# Designing an antibody Fv against a Giardia ubiquitin-like domain

The target was a ubiquitin-like domain-containing protein from Giardia intestinalis.

Target sequence: MLYILVKRDKDSYYLLVDPAERVDSICRILGRLIGNDPQDIQLLLNGQPIDADLGIFDLDLDEYSTVTYKLRTIVSHDAEMKPVYEYI

Starting Fv, numbered sequentially along each chain: VH: QVQLKQSDAELVKPGASVKISCKASGYEEYKGKIHWVKQKPEQGLDWIGYIRLSKDYEKYNEKFKDKVTLTADKSSSTASMHLNSLTSEDSAVYFCKRGRIKEQYWGQGTTLTVSS VL: DILMTQSHKFMSTSVGDRVSITCKASQDVGNSLAWYQQKPGRSPKVLIYSRNKRATGVPDRFTGSGSGTDFTLTISNVQSEDLTDYFCQQTNFGKTTFGVGTKLELK

Predicted complex (target, then binder):
């Protein structure tokens, strides 16, 4: 198990994660804490989006790594009435 | 482009010490992790450890703790690996590398030959 | 430490063939496995990460499969430039380890 700090603006969460799991497990844990669908959470490492299918060990995290997140919201619909998303 | 340039090949005597350097260049000053890997013929690769230049933080594979000391110079974006008490078992090609698993940058390798 | 075993040090093949290189972990590493290609005198190049994902610029004739402890790199339609060394790497547990490599040679 690994503790990671995940931040957005003024919000910070210490998450206990299983590094043998994929990154999407972090989105599930965080989603439960903040009340969001995990699919609406985008994690970033040093400002770069993280592929949710990567193994957590593949992130090469240590205590000095910066993990942040953005939230997906619907901002419009396209001509086929599919949602258009924005991450904030 | 990000590049890692390693110091030239070394030929040294048993019992000596050596320093192998790895200079990062590219779009900005280097401040992330540099990993070190040892490659012996027919034995594949061994992970040695890494150093974080921005924090002077290093982590070692326990196998190499007594052999290797990692240092860094932030101003020149250069990581260095110091090997002590050299034996023929230390003869290998040594690589530095950085980046995530999907997009990696490797140095060209430094051949160390310990003549015993 | 997790031992990564590539049972064949050498494998022979012909251009145009299909070849599979195997790698076995001493314990379950999930999907956290990578494959590397290394040409003589060159640094390693990642081909496959997370078991079956191709790195940028890697041709689709390279595929990864398996899970847990048993992993396979398959090269379909082997090209002459593919006749070189291949290593597996487990990336799951705190200390990464590598297989000793398999050299792919012309039959």
């Amino acid at each position: 198990m690994l503790y990671i700090l995940v931040k957005r603006d003024k919000d910070s969460y210490y998450l206990l994660v299983d590094p043998a799991e994929r990154v999407d497990s972090i989105c599930r844990i965080l989603g439960r804490l903040i009340g969001n669908d995990p699919q609406d959470i985008q994690l970033l490492l040093n400002g770069q989006p993280i592929d949710a299918d990567l193994g957590i060990f593949d992130l090469d995290l240590d205590e000095y790594s910066t993990v942040t997140y953005k939230l997906r919201t619907i901002v419009s619909h396209d001509a086929e009435m599919k949602p258009v998303y924005e991450y904030i | 482009q990000v590049q890692l340039k390693q110091s030239d090949a070394e030929l040294v005597k048993p019992g000596a010490s050596v320093k192998i350097s790895c200079k990062a260049s590219g779009y900005e000053e280097y401040k992330g992790k540099i990993h070190w890997v040892k490659q012996k013929p027919e034995q594949g690769l061994d992970w040695i450890g890494y150093i974080r230049l921005s924090k002077d933080y290093e982590k070692y594979n326990e196998k190499f703790k007594d052999k290797v000391t990692l240092t860094a110079d932030k101003s020149s974006s250069t990581a260095s690996m110091h090997l002590n008490s050299l034996t023929s078992e230390d003869s290998a090609v040594y690589f530095c590398k950085r980046g995530r698993i999907k997009e990696q940058y490797w140095g060209q390798g430094t051949t160390l030959t310990v003549s015993s | 430490d997790i031992l990564m075993t590539q049972s064949h040090k050498f494998m022979s093949t012909s251009v145009g063939d299909r070849v599979s290189i195997t790698c076995k972990a001493s314990q379950d590493v999930g999907n956290s496995l990578a494959w590397y290609q290394q040409k003589p005198g060159r640094s390693p190049k990642v081909l496959i990460y997370s078991r079956n994902k191709r790195a940028t610029g890697v041709p689709d004739r390279f595929t990864g499969s398996g899970s847990g402890t048993d992993f396979t790199l398959t090269i379909s339609n082997v090209q002459s430039e593919d006749l070189t060394d291949y290593f597996c790497q487990q990336t799951n547990f705190g200390k990464t380890t590598f297989g000793v490599g398999t050299k792919l040679e012309l039959k």

All structures and binding effects described here are computed predictions, and none was measured.

## VL Gly30 to Tyr

Replacing VL Gly30 with Tyr left the ranking about level with the starting design. The glycine, in CDR-L1, had made no consistent contact with the target. The tyrosine reached the target's Ala20 and Phe57, and elsewhere VH Tyr50 settled against the target's Asp62. An aromatic ring is a reasonable partner for a methyl group and another ring, but this added contact brought no predicted gain. The starting design remained the running best.

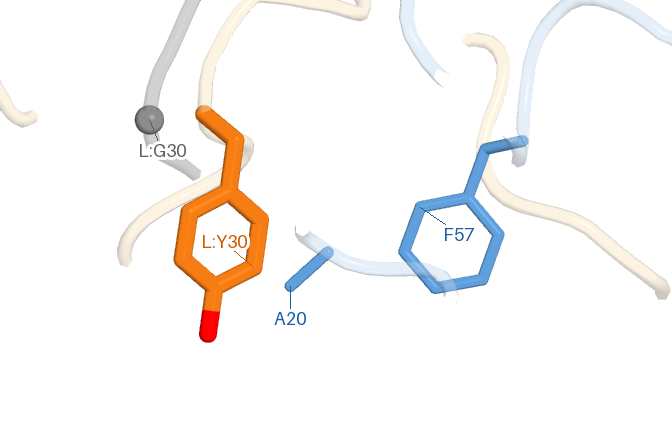
VL Gly30 to Tyr beside the target's Ala20 and Phe57, with the old side chain in gray, the new one in orange and target residues in blue. Each close-up shows one of several predicted models, with close polar atoms joined by dashes; a bond that most other predictions lack is treated as absent in the text.

## VH Gly99 to Ile and VH Ile101 to Gln

Together, VH Gly99 to Ile and VH Ile101 to Gln were computed to be favorable. Both lay in CDR-H3. Gly99 had offered no stable contact, whereas Ile99 rested against the target's Asp60. Ile101 had lain against the target's Asp58; Gln101 instead hydrogen-bonded to the backbone of Pro49 and Asp51 and leaned on Ile50 and Leu54. Glutamine can suit such a loop because its amide pairs with exposed backbone while its methylenes cover nonpolar side chains.

The pose shifted as well. VH Lys102 gained a salt bridge to the target's Asp51, VL Ser50 gained a hydrogen bond to the backbone of Gly55, and VL Thr91 lost its hydrogen bond to Asp58. Neither replacement was tested alone, so the credit belonged to the pair, and both were carried forward in the new running best.

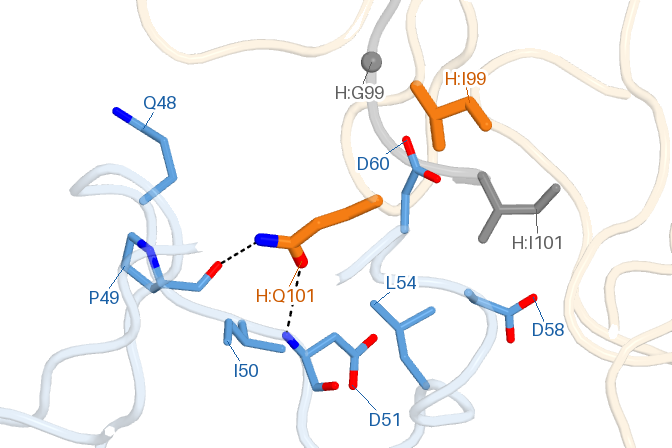
VH Gly99 to Ile and Ile101 to Gln near the target's Pro49, Ile50, Asp51, Leu54, Asp58 and Asp60, with the old binder laid onto the new pose.

## VH Lys33 to Asn

The mutant carrying VH Lys33 to Asn ranked far lower than the running best. From CDR-H1, the lysine had formed salt bridges with the target's Asp60 and Asp62 and a hydrogen bond to the backbone of Asp60. With asparagine, the complex could not be modelled reliably. A short, neutral amide has neither the reach nor the charge to bridge neighboring carboxylates, which probably explained the drop. Lys33 was kept.

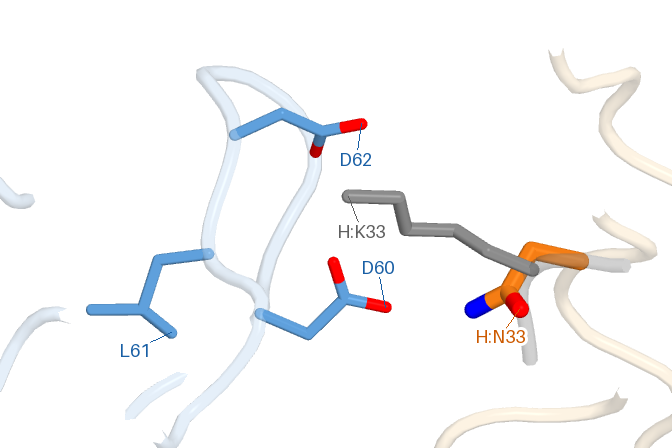
VH Lys33 to Asn near the target's Asp60, Leu61 and Asp62, with the mutant laid onto the earlier design's pose.

## VH His35 to Gln

VH His35 to Gln was computed to be strongly unfavorable. The histidine, also in CDR-H1, had sat against the target's Asp60 and hydrogen-bonded to it. The mutant gave no trustworthy binding pose. Glutamine can also donate a hydrogen bond, so polarity alone seemed insufficient here; the rigid imidazole may have positioned its donor in a way that a flexible amide could not. The running best retained His35.

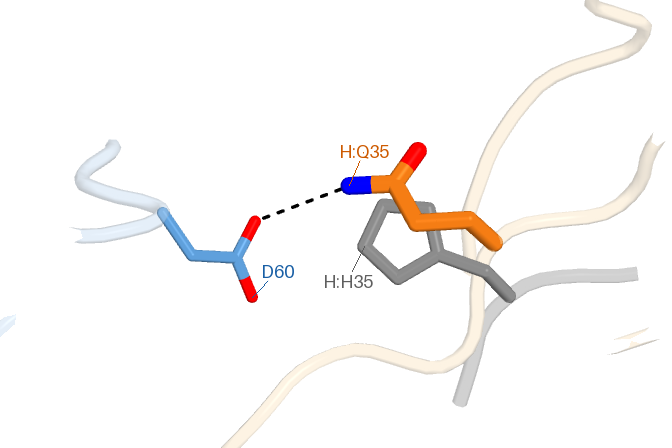
VH His35 to Gln beside the target's Asp60.

## VH Lys31 to Tyr

With VH Lys31 replaced by Tyr, the design ranked lower. This CDR-H1 lysine had only grazed the target's Asn46, and the tyrosine found no lasting partner. Such slight contact did not explain the result. Giving up a positive charge near an acidic surface was one possible cause. The replacement was dropped.

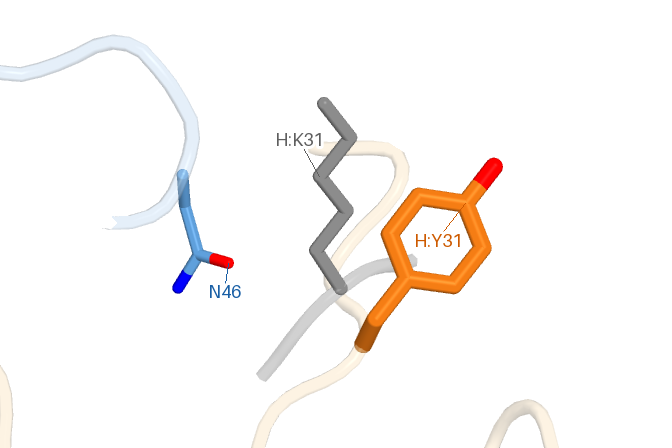
VH Lys31 to Tyr near the target's Asn46.

## VH Arg52 to Phe

Exchanging VH Arg52 for Phe was computed to be unfavorable. In CDR-H2, the arginine had made a salt bridge with the target's Asp62, lain against Tyr64 and hydrogen-bonded to Ser65. The mutant's placement on the target was too uncertain to assign contacts. A phenyl ring could in principle meet Tyr64, but it supplies neither charge nor hydrogen bond donors, and their loss was the likely cost. Arg52 stayed in the running best.

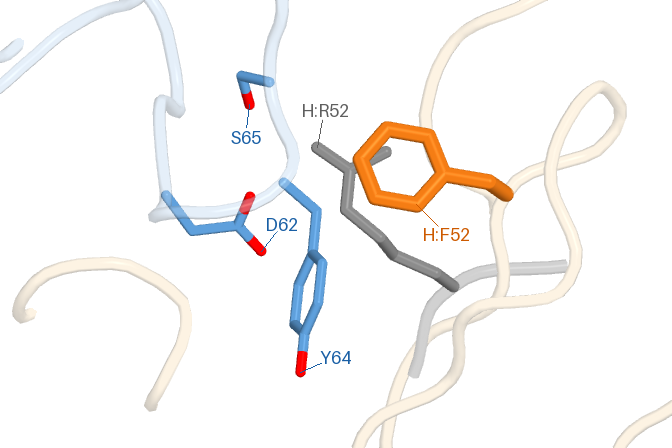
VH Arg52 to Phe beside the target's Asp62, Tyr64 and Ser65.

## VL Thr91 to Lys

The VL Thr91 to Lys mutant ranked higher and became the running best. The threonine, in CDR-L3, had only brushed the target's Phe57. The lysine came lightly against both Phe57 and Asp58, in a short helical stretch of the target. The clearer gains lay in CDR-L1, where VL Asn31 formed hydrogen bonds with the backbone of the target's Ala20 and with Arg22. A positive charge near Asp58 plausibly helped, though the lysine's own contacts were faint and part of the effect may have been indirect.

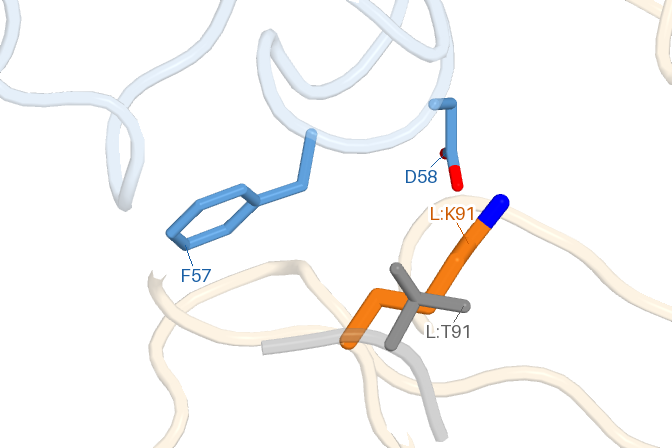
VL Thr91 to Lys near the target's Phe57 and Asp58.

## VH Tyr50 to Phe and VL Ser32 to Tyr

Combining VH Tyr50 to Phe with VL Ser32 to Tyr gave a mutant that ranked lower. Tyr50, in CDR-H2, had contacted the target's Asp62 and hydrogen-bonded to it; without the hydroxyl, Phe50 hardly met that residue. In CDR-L1, Ser32 had touched only the target's Phe57, while Tyr32 spread over Pro19, Ala20, Gly55 and Phe57 and hydrogen-bonded to the backbone of Pro19 and Ala20.

Other contacts appeared, including a hydrogen bond from VH Arg100 to the target's Gln48, but VL Asn31 lost its bonds to Ala20 and Arg22. The cost could have come from the missing hydroxyl, from the larger ring displacing Asn31, or from both. Neither replacement was carried forward.

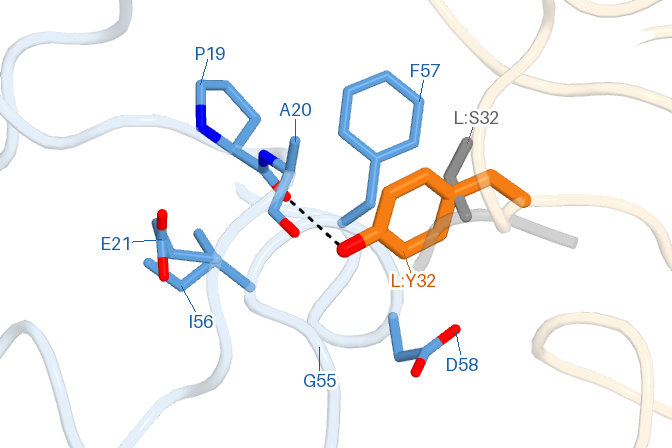
VL Ser32 to Tyr among the target's Pro19, Ala20, Gly55 and Phe57.

## VL Tyr49 to His

VL Tyr49 to His was computed to be roughly neutral. This framework tyrosine had rested on the target's Leu54. The smaller, more polar histidine only skimmed Leu54 and Asp58, and VH Lys102 lost its close packing with the target's Asp51. The thinner contact had little predicted cost, suggesting that full coverage of Leu54 from this position was not essential. The running best kept its tyrosine.

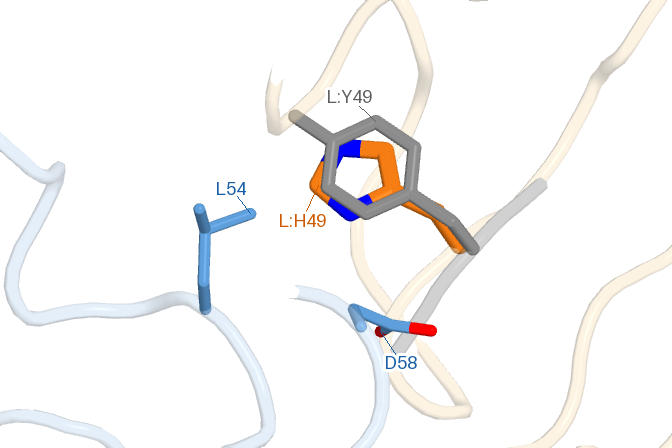
VL Tyr49 to His near the target's Leu54 and Asp58.

## VH Arg52 to Thr and VL Phe93 to Leu

A mutant with both VH Arg52 to Thr and VL Phe93 to Leu ranked much lower. Arg52 had engaged the target's Asp62, Tyr64 and Ser65, while Phe93, in CDR-L3, had covered Met1, Pro19 and Phe57. No dependable pose emerged for the pair. Threonine, like phenylalanine before it, could not provide the salt bridge, making position 52 the likelier source of the loss, although a contribution from Leu93 could not be excluded. Both replacements were discarded.

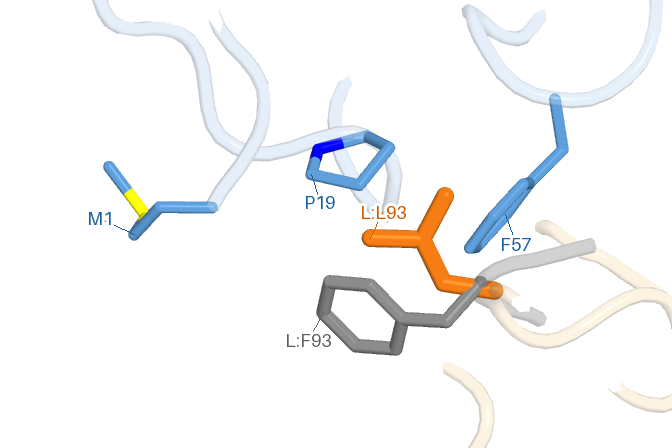
VL Phe93 to Leu near the target's Met1, Pro19 and Phe57.

## VL Phe93 to Ser

On its own, VL Phe93 to Ser ranked about the same as the running best. The serine gave up the ring's contacts with the target's Met1 and Pro19 and kept only a faint one with Phe57, while VH Gln101 gained contact with the target's Ile50. The aromatic ring therefore appeared dispensable, which strengthened the suspicion that removing Arg52 had driven the preceding result. With nothing gained, Phe93 remained.

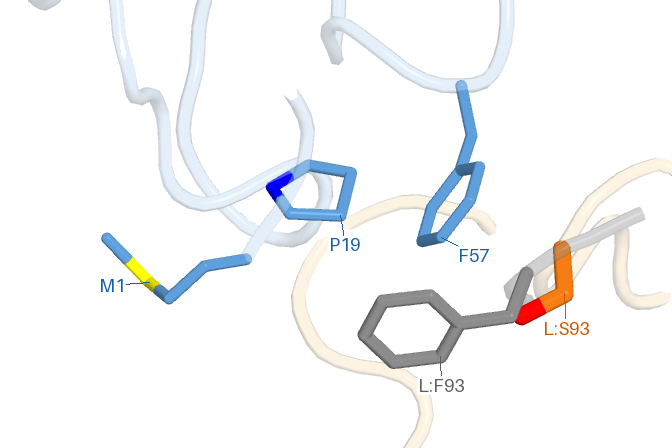
VL Phe93 to Ser near the target's Met1, Pro19 and Phe57.

## VL Asn92 to Leu

Replacing VL Asn92 with Leu was computed to be favorable. The CDR-L3 asparagine had lain against the target's Phe57, whereas the leucine nestled against Pro19 and Ala20. VL Ser50 also came into contact with Phe57. In exchange, VL Asn31 lost its hydrogen bonds to the Ala20 backbone, and VH Lys102 eased away from the target's Asp51. Proline and alanine present nonpolar side chains, so covering them with leucine probably outweighed those losses. This mutant became the running best.

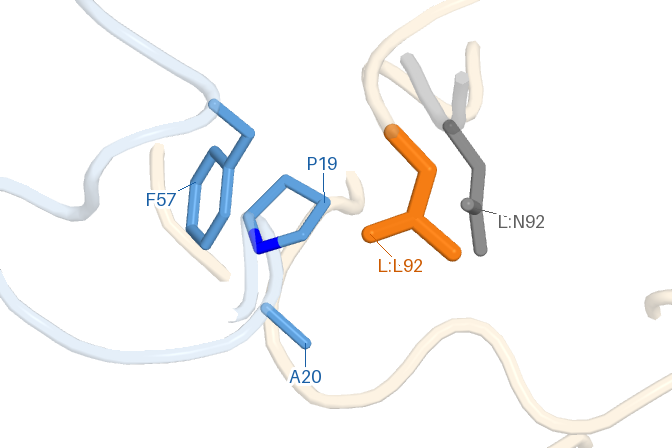
VL Asn92 to Leu near the target's Pro19, Ala20 and Phe57.

## VH Tyr57 to Val

The ranking scarcely moved when VH Tyr57 was replaced by Val. The CDR-H2 tyrosine had hydrogen-bonded to the target's Glu63 and leaned on Tyr64. Valine preserved the contact with Tyr64 but could not make the hydrogen bond, and VH Lys55 also lost touch with Tyr64. A modest nonpolar contact seemed sufficient here, perhaps because water could readily satisfy Glu63. The replacement was not adopted.

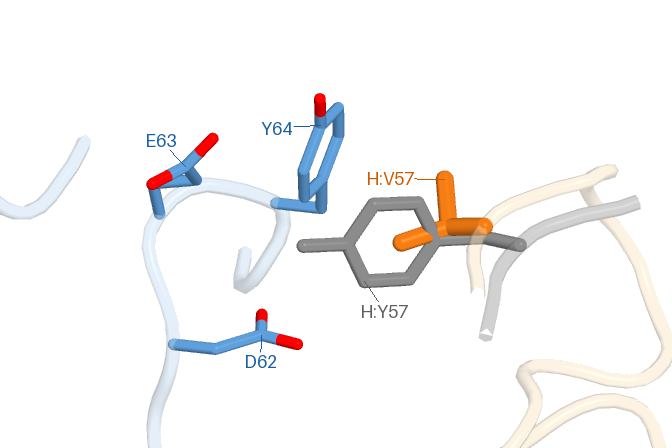
VH Tyr57 to Val near the target's Asp62, Glu63 and Tyr64.

## VL Lys91 to Arg

VL Lys91 to Arg made no appreciable difference to the ranking. In the running best, Lys91 by now formed a salt bridge with the target's Asp58, and arginine formed one too. The position seemed to value a long, positively charged side chain without distinguishing between the two. Lysine was retained.

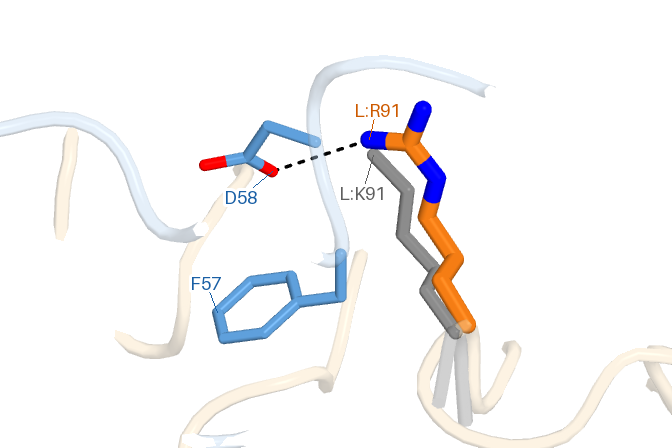
VL Lys91 to Arg beside the target's Phe57 and Asp58.

## VL Ser32 to Asp and VL Lys91 to Arg

The pairing of VL Ser32 to Asp with VL Lys91 to Arg was computed to be highly unfavorable. Asp32 touched the target's Phe57 as the serine had. Arg91 maintained the salt bridge to Asp58 and added a hydrogen bond to the Phe57 backbone. VL Leu92 lost the target's Ala20, while VL Tyr49 gained contact with Asp58 and VH Lys102 with Asp51.

Because Arg91 alone had been neutral, the drop pointed to Asp32, by itself or in combination with the arginine. The contacts changed too little to explain its size. A carboxylate pressed against a phenyl ring and close to the target's Asp58 may have paid for both lost hydration and charge repulsion. The running best was unchanged.

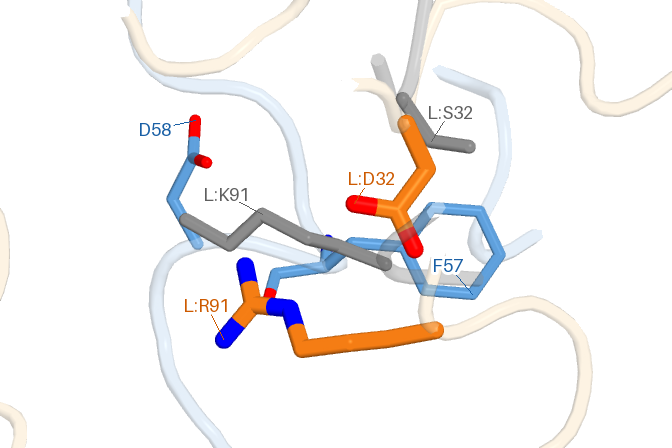
VL Ser32 to Asp and Lys91 to Arg beside the target's Phe57 and Asp58.

## The final design

The best design overall carried VH Gly99 to Ile, VH Ile101 to Gln, VL Thr91 to Lys and VL Asn92 to Leu. It ranked far higher than the starting Fv, and its interface was predicted with moderate confidence.

Final sequence: VH: QVQLKQSDAELVKPGASVKISCKASGYEEYKGKIHWVKQKPEQGLDWIGYIRLSKDYEKYNEKFKDKVTLTADKSSSTASMHLNSLTSEDSAVYFCKRIRQKEQYWGQGTTLTVSS VL: DILMTQSHKFMSTSVGDRVSITCKASQDVGNSLAWYQQKPGRSPKVLIYSRNKRATGVPDRFTGSGSGTDFTLTISNVQSEDLTDYFCQQKLFGKTTFGVGTKLELK

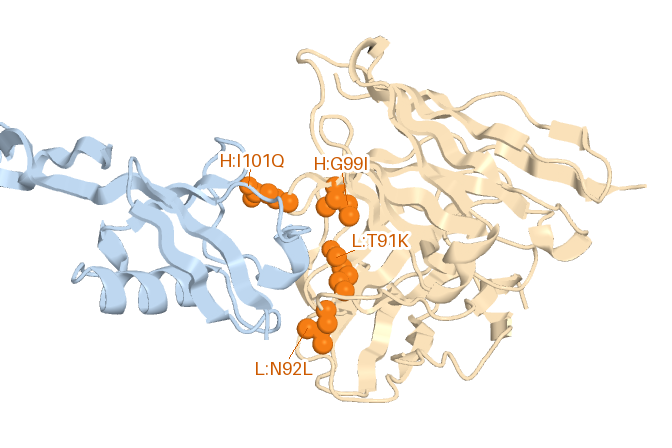
The final complex, with the target in pale blue, the binder in pale orange and the side chains that differ from the start as orange spheres.

## What the predictions favored against this target

The predictions favored positive charge and well-placed hydrogen bond donors around the target's Asp60 and Asp62. VH Lys33, His35 and Arg52 carried this part of the interface, and every mutant that replaced one of them ranked lower. VH Tyr50 also hydrogen-bonded to Asp62, though its value was never isolated. In CDR-H3, the favored pair was a nonpolar Ile99 against Asp60 and a Gln101 able to bond to the target's backbone at Pro49 while covering Leu54.

On the VL side, the models preferred Lys or Arg at position 91, facing the target's Asp58, and a nonpolar leucine at position 92 over Pro19 and Ala20. A small, neutral serine remained the safest choice at VL position 32, beside Phe57. VL positions 30, 49 and 93 and VH position 57 tolerated the single replacements tried, with no predicted gain.

The changes to avoid were removing the VH charges or histidine that faced the acidic loop, exchanging VH Lys31 for tyrosine and, most likely, putting an acid at VL position 32. Extra aromatic contact did not by itself improve predicted binding.